The target was a UPF0506 domain-containing protein from Hymenolepididae.

Target sequence: MYALNLVLFACFFALVKSQGVCKNFGEWCDGTVFNRCCGNLQCELTGAFNGVCVFCLNKNHMCLHDSECCSGKCHWYKVCE

Starting minibinder sequence: SLEESQQGLNILEEIIETLSITITILKENGDSEIAKELIKELEELREETIEAYFKHAYIFEKEKNQ

Folding the sequences together gives this model.
């Protein structure tokens, strides 16, 4: 019954995400859904798995999408303008 | 630390793989409304976890090369 065990573990991950309290402005976040920032706040990472919740990402911080950056531009090399 | 960052990446990889397998099993065997809702939630979690993985992999490679 390995398939049933895998399904139970996957459901547990979904429950942990849904039960977690989101982080407010200035609070610690790790850039995962498990320690996520509330609402439209962004996790400004200073290193892998270590950041702080901010309104938008400042210049030279890692990004995936333009909307994350205060400038509105995420360079192709994945840092904010 | 680089060791802690590598462990975090490994954990995210394991979560992504577990979610992928579980979603496949549910799609092959689940036809109920409960199964469909669970698949949707697991797909969202998987996508979010993949994004987190790539962000941290990018940072990890920069830190490793410093």
């Amino acid at each position: 019954m390995y398939a049933l065990n895998l399904v139970l573990f996957a459901c547990f991950f979904a429950l942990v995400k849904s039960q977690g309290v989101c982080k407010n402005f200035g609070e610690w976040c790790d850039g995962t859904v498990f320690n996520r920032c509330c609402g439209n706040l962004q996790c400004e990472l200073t290193g892998a798995f270590n950041g702080v919740c901010v309104f938008c990402l400042n210049k030279n911080h890692m990004c995936l999408h333009d909307s994350e950056c205060c400038s509105g531009k995420c360079h192709w090399y994945k840092v904010c303008e | 630390s680089l060791e802690e960052s590598q462990q975090g990446l490994n954990i995210l990889e394991e979560i992504i793989e577990t979610l992928s397998i579980t979603i496949t099993i549910l799609k092959e065997n689940g036809d109920s409304e409960i199964a469909k809702e669970l698949i949707k939630e697991l797909e969202e979690l998987r996508e979010e976890t993949i994004e987190a993985y790539f962000k941290h992999a990018y940072i990890f490679e920069k830190e490793k090369n410093q």

All structures and changes in binding came from computation, not from experiment.

## Variant 1: Leu12 and Ile21

The binder's first helix received two replacements, Leu12 to Ser and Ile21 to Phe. Leu12 had rested against target Phe49, while Ile21 had only grazed target Leu6. The variant fell far behind its parent, the starting design, in the prediction and was discarded. No reliable bound structure emerged. Serine may have left Phe49 without a nonpolar partner, but the bulky phenylalanine could also have been responsible.

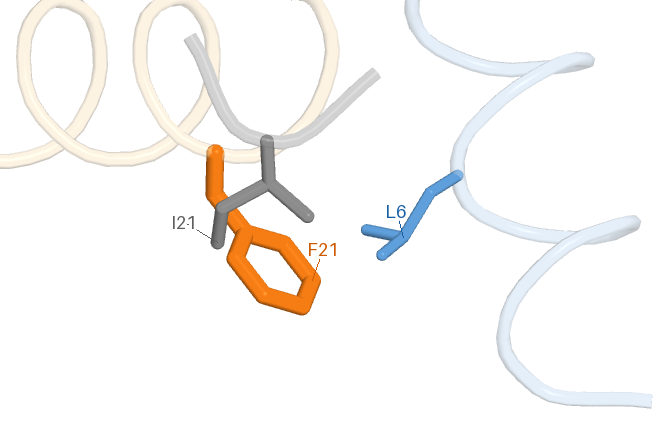
Binder Ile21 to Phe near target Leu6, with the old side chain in gray, the new one in orange and the target in blue. Dashes in these pictures mark polar contacts in a single prediction; the text goes by what most predictions agree on, which may be fewer bonds.

## Variant 2: Ser5 and Thr18

Binder Ser5 was changed to Trp and Thr18 to Asp. Both had made only marginal contact, Ser5 with target Ala48 and Phe49, and Thr18 with target Leu6, Ala10 and Phe13. The calculation strongly disfavored the pair and could not place the binder with confidence. A charge beside that nonpolar surface was one plausible cause, and crowding by tryptophan another.

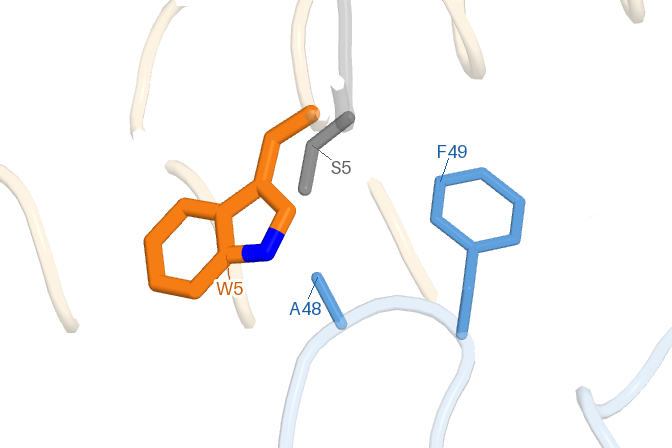
Binder Ser5 to Trp, beside target Ala48 and Phe49.

## Variant 3: Leu45

In the binder's second helix, Leu45, which lay against target Phe13 and Ala14, became Asp. The result was a predicted loss. Aspartate still touched Phe13 and formed a salt bridge with target Lys17, but binder Glu48 lost its own bridge to that lysine. The variant had apparently sacrificed a hydrophobic side chain merely to exchange one ion pair for another.

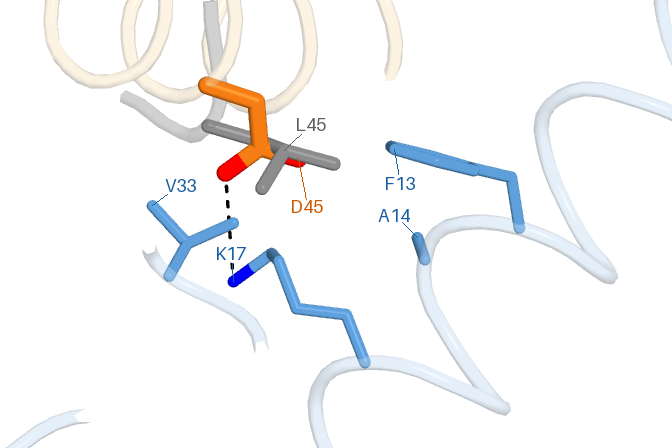
Binder Leu45 to Asp, among target Phe13, Ala14, Lys17 and Val33.

## Variant 4: Leu38

The replacement Leu38 to Tyr altered a binder residue in contact with target Cys11. It underperformed in silico. Tyrosine kept the contact and added a hydrogen bond to the Cys11 backbone, and binder Leu45 reached target Val33, so the contacts alone did not explain the loss.

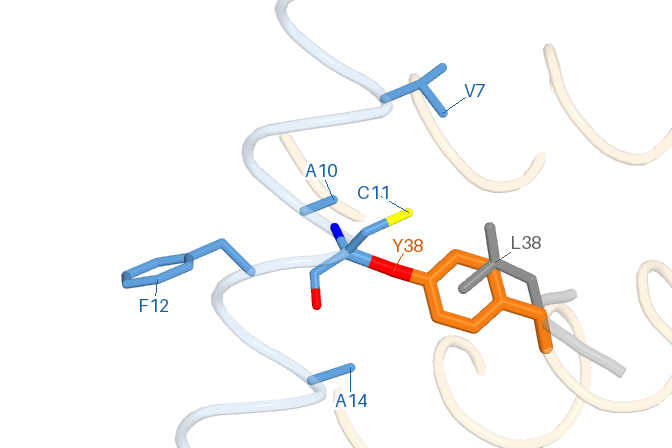
Binder Leu38 to Tyr, with target Cys11 and its neighbors.

## Variant 5: Glu63

Binder Glu63, hydrogen-bonded to the backbone of target Ala48, was changed to Met. This variant came out behind in the prediction. Methionine only brushed Ala48. Its thioether is a poor substitute for a carboxylate as an acceptor, and the missing hydrogen bond was the likely cost.

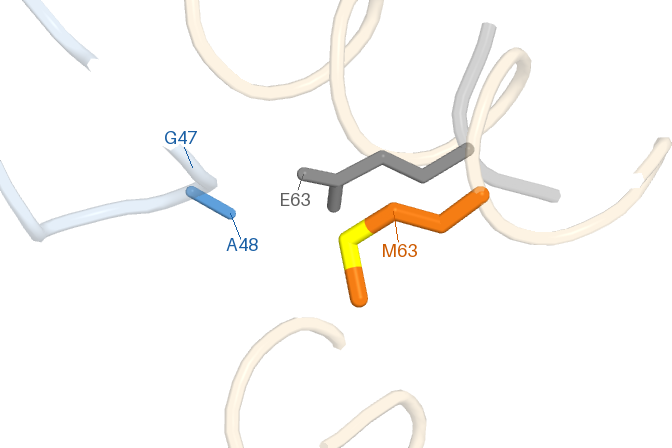
Binder Glu63 to Met, beside target Gly47 and Ala48.

## Variant 6: Ile25 and Glu51

Ile25 to Tyr was combined with Glu51 to His. In the parent, these binder residues touched target Ala3 and Leu64, respectively. The combination was disfavored by the calculation. Histidine stayed against Leu64, but tyrosine hardly met Ala3. Binder Lys55 also lost target Leu64 and its salt bridge to target Glu68, and binder His56 parted from target Gly31. The loss could not be assigned to either replacement alone.

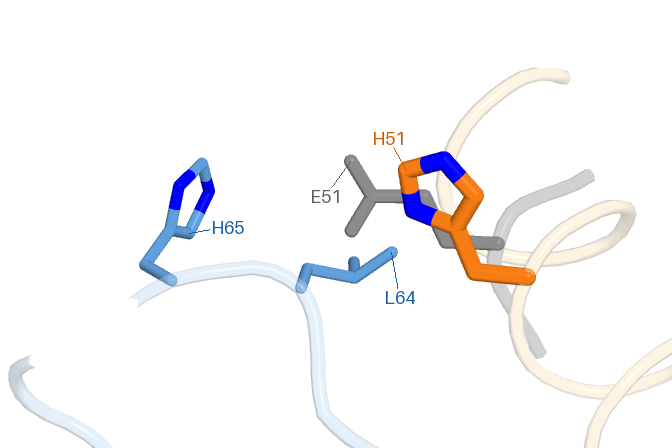
Binder Glu51 to His, next to target Leu64 and His65.

## Variant 7: Tyr58

Binder Tyr58, which leaned on target Met62, became Phe. Predicted binding was essentially unchanged, and the starting design remained the parent. Phenylalanine met Met62 just as tyrosine had, suggesting that the hydroxyl group contributed little.

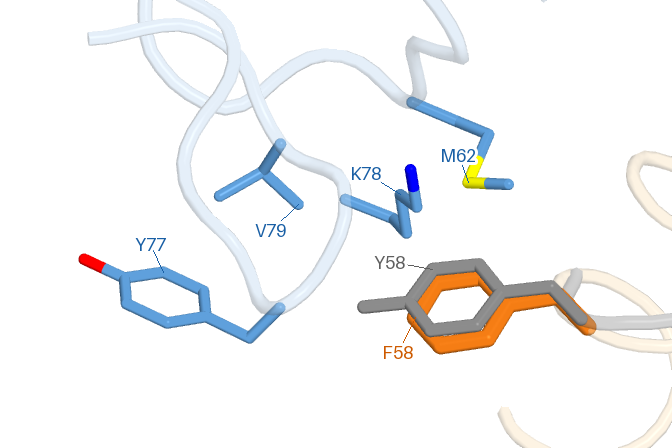
Binder Tyr58 to Phe, with target Met62, Tyr77, Lys78 and Val79.

## Variant 8: His56

Binder His56 was changed to Asn. The histidine had hydrogen-bonded to the target backbone at Asp30 and Phe49 while pressing against the target's Gly31, Leu45, Ala48 and Phe49. A large predicted gain followed, and this variant became the parent.

Asparagine preserved the backbone hydrogen bonds but, of the packing, kept only that with Phe49. Elsewhere, binder Leu12 gained target Thr32, and binder Leu45 gained target Val33. The smaller amide probably satisfied the same backbone groups with less crowding, letting the helices settle against the target.

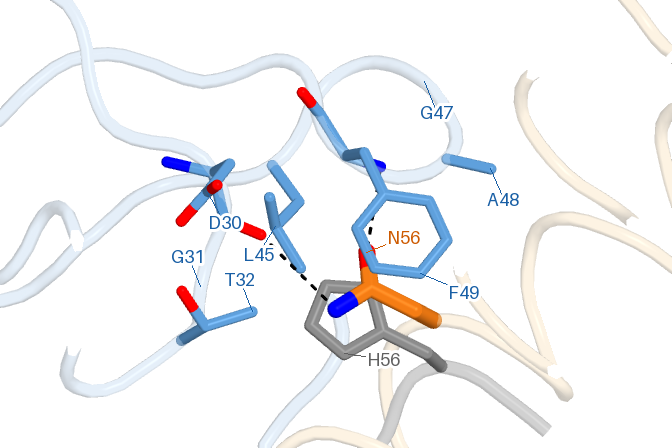
Binder His56 to Asn, amid target loop residues including Asp30, Gly31 and Phe49.

## Variant 9: Leu9 and Ile59

The new parent received Leu9 to Gln and Ile59 to Val. Leu9 had touched target Phe49, and Ile59 had covered the target's Leu45, Gly47 and Ala48. The variant underperformed badly in silico. Both new residues kept those partners, and binder Tyr58 gained target Val79. However, binder Glu51 lost a hydrogen bond to target His65, and binder Phe54 left target Met62 and Leu64. Reduced hydrophobic burial at either replaced site may have been to blame.

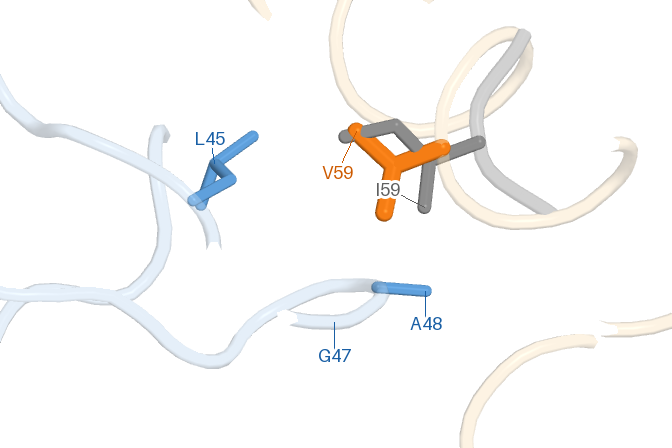
Binder Ile59 to Val, against target Leu45, Gly47 and Ala48.

## Variant 10: Leu9 and Leu12

Binder Leu9 was changed to His and Leu12 to Trp. Both leucines had adjoined target Phe49, with Leu12 also reaching target Thr32. The predicted loss was large, and the binding geometry was left uncertain. Rigid aromatic rings perhaps fitted around Phe49 less readily than the leucines had, although their separate effects were unknown.

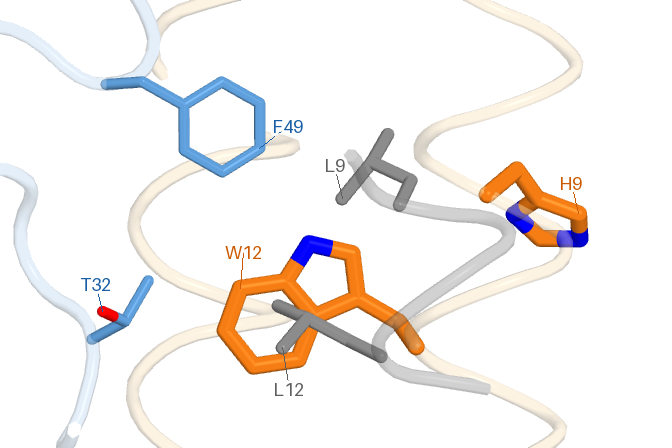
Binder Leu9 to His and Leu12 to Trp, near target Thr32 and Phe49.

## Variant 11: Glu51

Glu51 to Phe replaced a binder residue that touched target Leu64 and hydrogen-bonded to target His65. The variant came out level in the prediction and was not adopted. The ring spread over target Met62, Cys63 and Leu64, and binder Thr22 gained target Phe9. Against this, the His65 bond disappeared, binder Phe54 and Lys55 lost Leu64, and Lys55 lost its salt bridge to target Glu68. Gains and losses seemed to cancel.

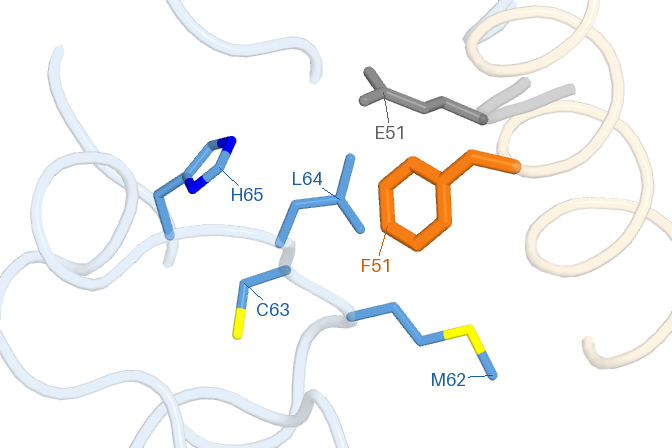
Binder Glu51 to Phe, with target Met62, Cys63, Leu64 and His65.

## Variant 12: Thr22 and Ala52

Two binder side chains were shortened, Thr22 to Ala and Ala52 to Gly. Thr22 had hydrogen-bonded to the backbone of target Leu6 and touched target Val7 and Ala10; Ala52 had sat against target Thr32. The variant outperformed the parent in silico, and both replacements were carried forward.

Ala22 retained only Val7, and Gly52 merely skimmed target Gly31 and Thr32. Yet binder Thr18, Ile21 and Ile25 now lay against target Phe13, Leu6 and Val7, respectively. Removing bulk may have let the first helix fit the target's helix more snugly, outweighing the lost hydrogen bond.

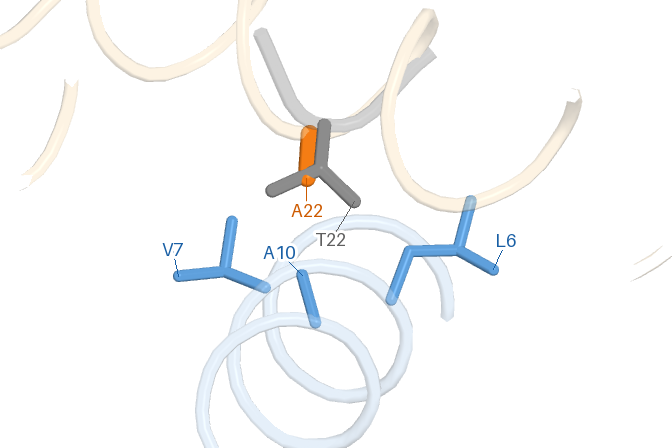
Binder Thr22 to Ala, facing target Leu6, Val7 and Ala10.

## Variant 13: Leu9 and Glu63

Leu9 to Glu was paired with Glu63 to Leu. In the parent, Leu9 met target Phe49, while Glu63 touched target Gly47 and bonded to the backbone of target Ala48. The calculation heavily disfavored this variant. The Phe49 and Gly47 contacts survived, but the hydrogen bond did not. Binder Thr18 also lost target Phe13, and binder Leu45 traded target Phe34 for Val33. The missing bond, as in variant 5, and a charge beside Phe49 could both have contributed.

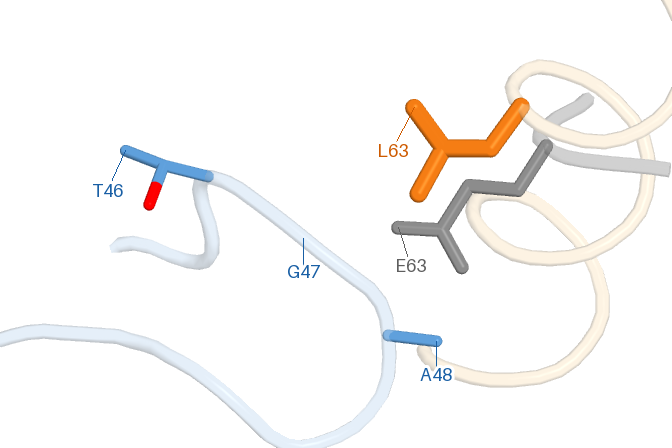
Binder Glu63 to Leu, alongside target Thr46, Gly47 and Ala48.

## Variant 14: Ile15 and Glu63

Binder Ile15 was changed to Val and Glu63 to Asp. Ile15 had spanned target Phe13 and Phe34, and Glu63 had engaged target Gly47 and the Ala48 backbone. Together they produced a predicted loss. Valine kept only Phe13, and aspartate made no hydrogen bond. Binder Thr18, Leu19 and Leu45 lost target Phe13, Ala10 and Phe34, respectively, though Leu45 gained target Val33. Each replacement conserved chemistry while removing a carbon, so reach probably mattered at one or both sites.

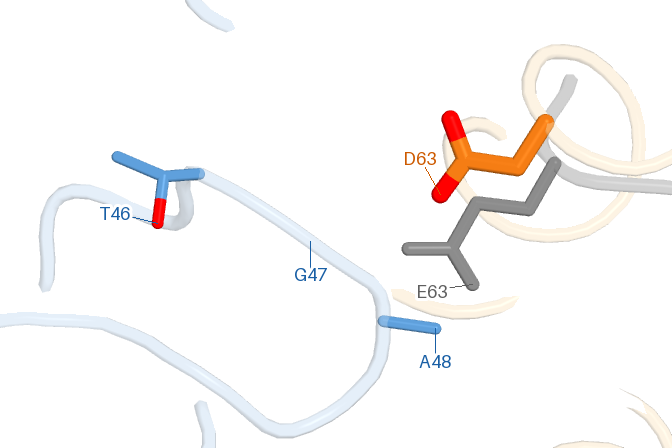
Binder Glu63 to Asp, near target Thr46, Gly47 and Ala48.

## Variant 15: Gly52

Binder Gly52, in faint contact with target Gly31 and Thr32, was returned to Ala. The calculation showed no clear preference, so glycine stayed. Alanine regained Thr32, while binder Leu45 lost target Phe34. This reversion separated the replacements of variant 12: because undoing one made little difference, Thr22 to Ala was the likely source of that predicted gain.

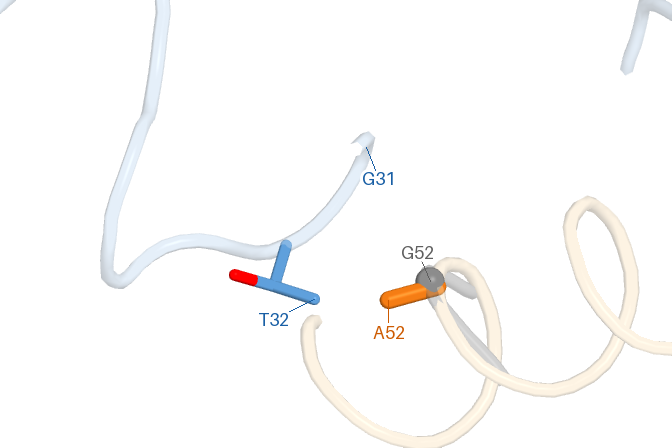
Binder Gly52 to Ala, beside target Gly31 and Thr32.

## Variant 16: Gly8 and Asn56

The binder next received Gly8 to Trp and Asn56 to His. Gly8 had lain at the fringe of target Phe49, and Asn56 had bonded to the target backbone at Asp30 and Phe49. The variant came out far behind in the prediction, with no dependable model of the complex. Histidine had already compared poorly with asparagine here, and tryptophan may have added crowding near Phe49.

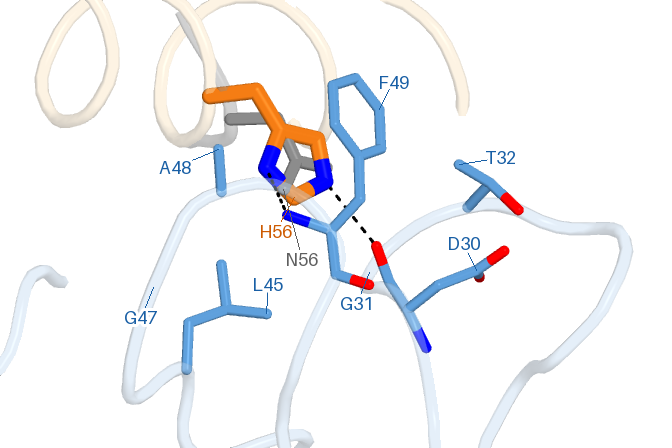
Binder Asn56 to His, with target Asp30, Phe49 and nearby residues.

## Variant 17: Leu45 and Glu51

Binder Leu45 became Tyr, and Glu51 became His. The leucine had nestled among target Phe13, Ala14, Lys17 and Phe34; the glutamate had engaged target Leu64 and His65. The pair underperformed in silico. Tyrosine touched only target Ala14 and Val33, and histidine kept Leu64 without bonding to His65. Binder Ser5 and Lys55 gained target Phe49 and Cys63, respectively, but binder Ile15 and Thr18 lost Phe13, and Ile21 lost target Leu6. The larger ring may have displaced the first helix, although its effect was not isolated.

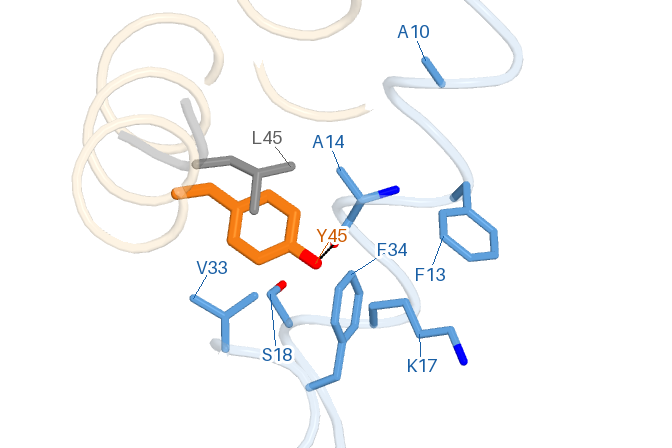
Binder Leu45 to Tyr, among target Phe13, Ala14, Lys17, Val33 and Phe34.

## Variant 18: Leu42 and Asn56

Leu42 to Tyr was made together with Asn56 to Trp. Binder Leu42 had rested on target Ala10, and Asn56 had held the backbone of target Asp30 and Phe49. A large predicted loss resulted, and the binder could not be reliably positioned. Tryptophan was plausibly too big for a site that preferred asparagine to histidine, though tyrosine might also have crowded Ala10.

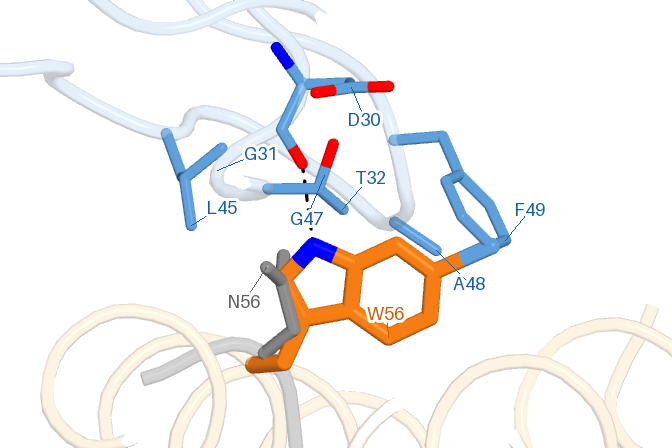
Binder Asn56 to Trp, amid target residues including Asp30 and Phe49.

## The resulting design

The best design was variant 12, which carried Thr22 to Ala, Ala52 to Gly and His56 to Asn. It far outperformed the starting design in silico, and its interface was predicted with confidence.

Final sequence: SLEESQQGLNILEEIIETLSIAITILKENGDSEIAKELIKELEELREETIEGYFKNAYIFEKEKNQ

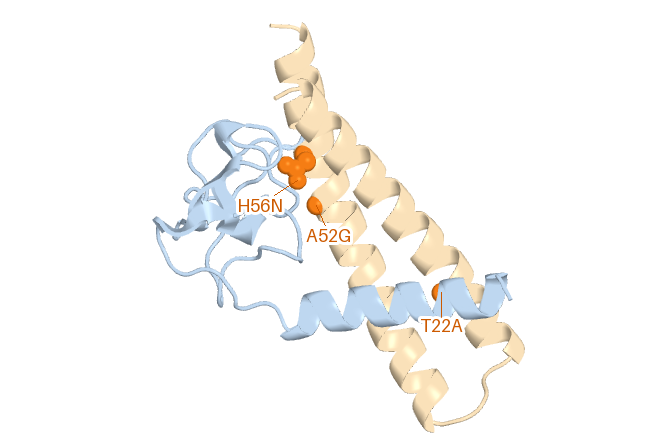
The final complex, with the target in pale blue, the binder in pale orange and the side chains that differ from the start as orange spheres.

## What the predictions favored

Along the target's nonpolar helix, the predictions favored a small alanine at binder position 22, surrounded by Ile15, Thr18, Leu19, Ile21, Ile25 and Leu26, with Leu38, Leu42 and Leu45 completing a largely aliphatic face. Binder Leu9 and Leu12 flanked target Phe49, and Ile59 covered the target's Leu45, Gly47 and Ala48.

Polar residues were favored where the target's loops offered backbone groups: a compact Asn56 for target Asp30 and Phe49, and a long Glu63 for target Ala48. Binder Glu48 and Lys55 paired with target Lys17 and Glu68, though neither was itself varied. Binder positions 51 and 58 tolerated Phe, and position 52 accepted Gly or Ala.

The clearest things to avoid in the binder were Tyr at 38, Asp at 45, His at 56 and loss of the hydrogen bond at 63. Polar or bulky replacements near target Phe49 also fared very poorly in the calculations, although that evidence came only from variants with paired replacements.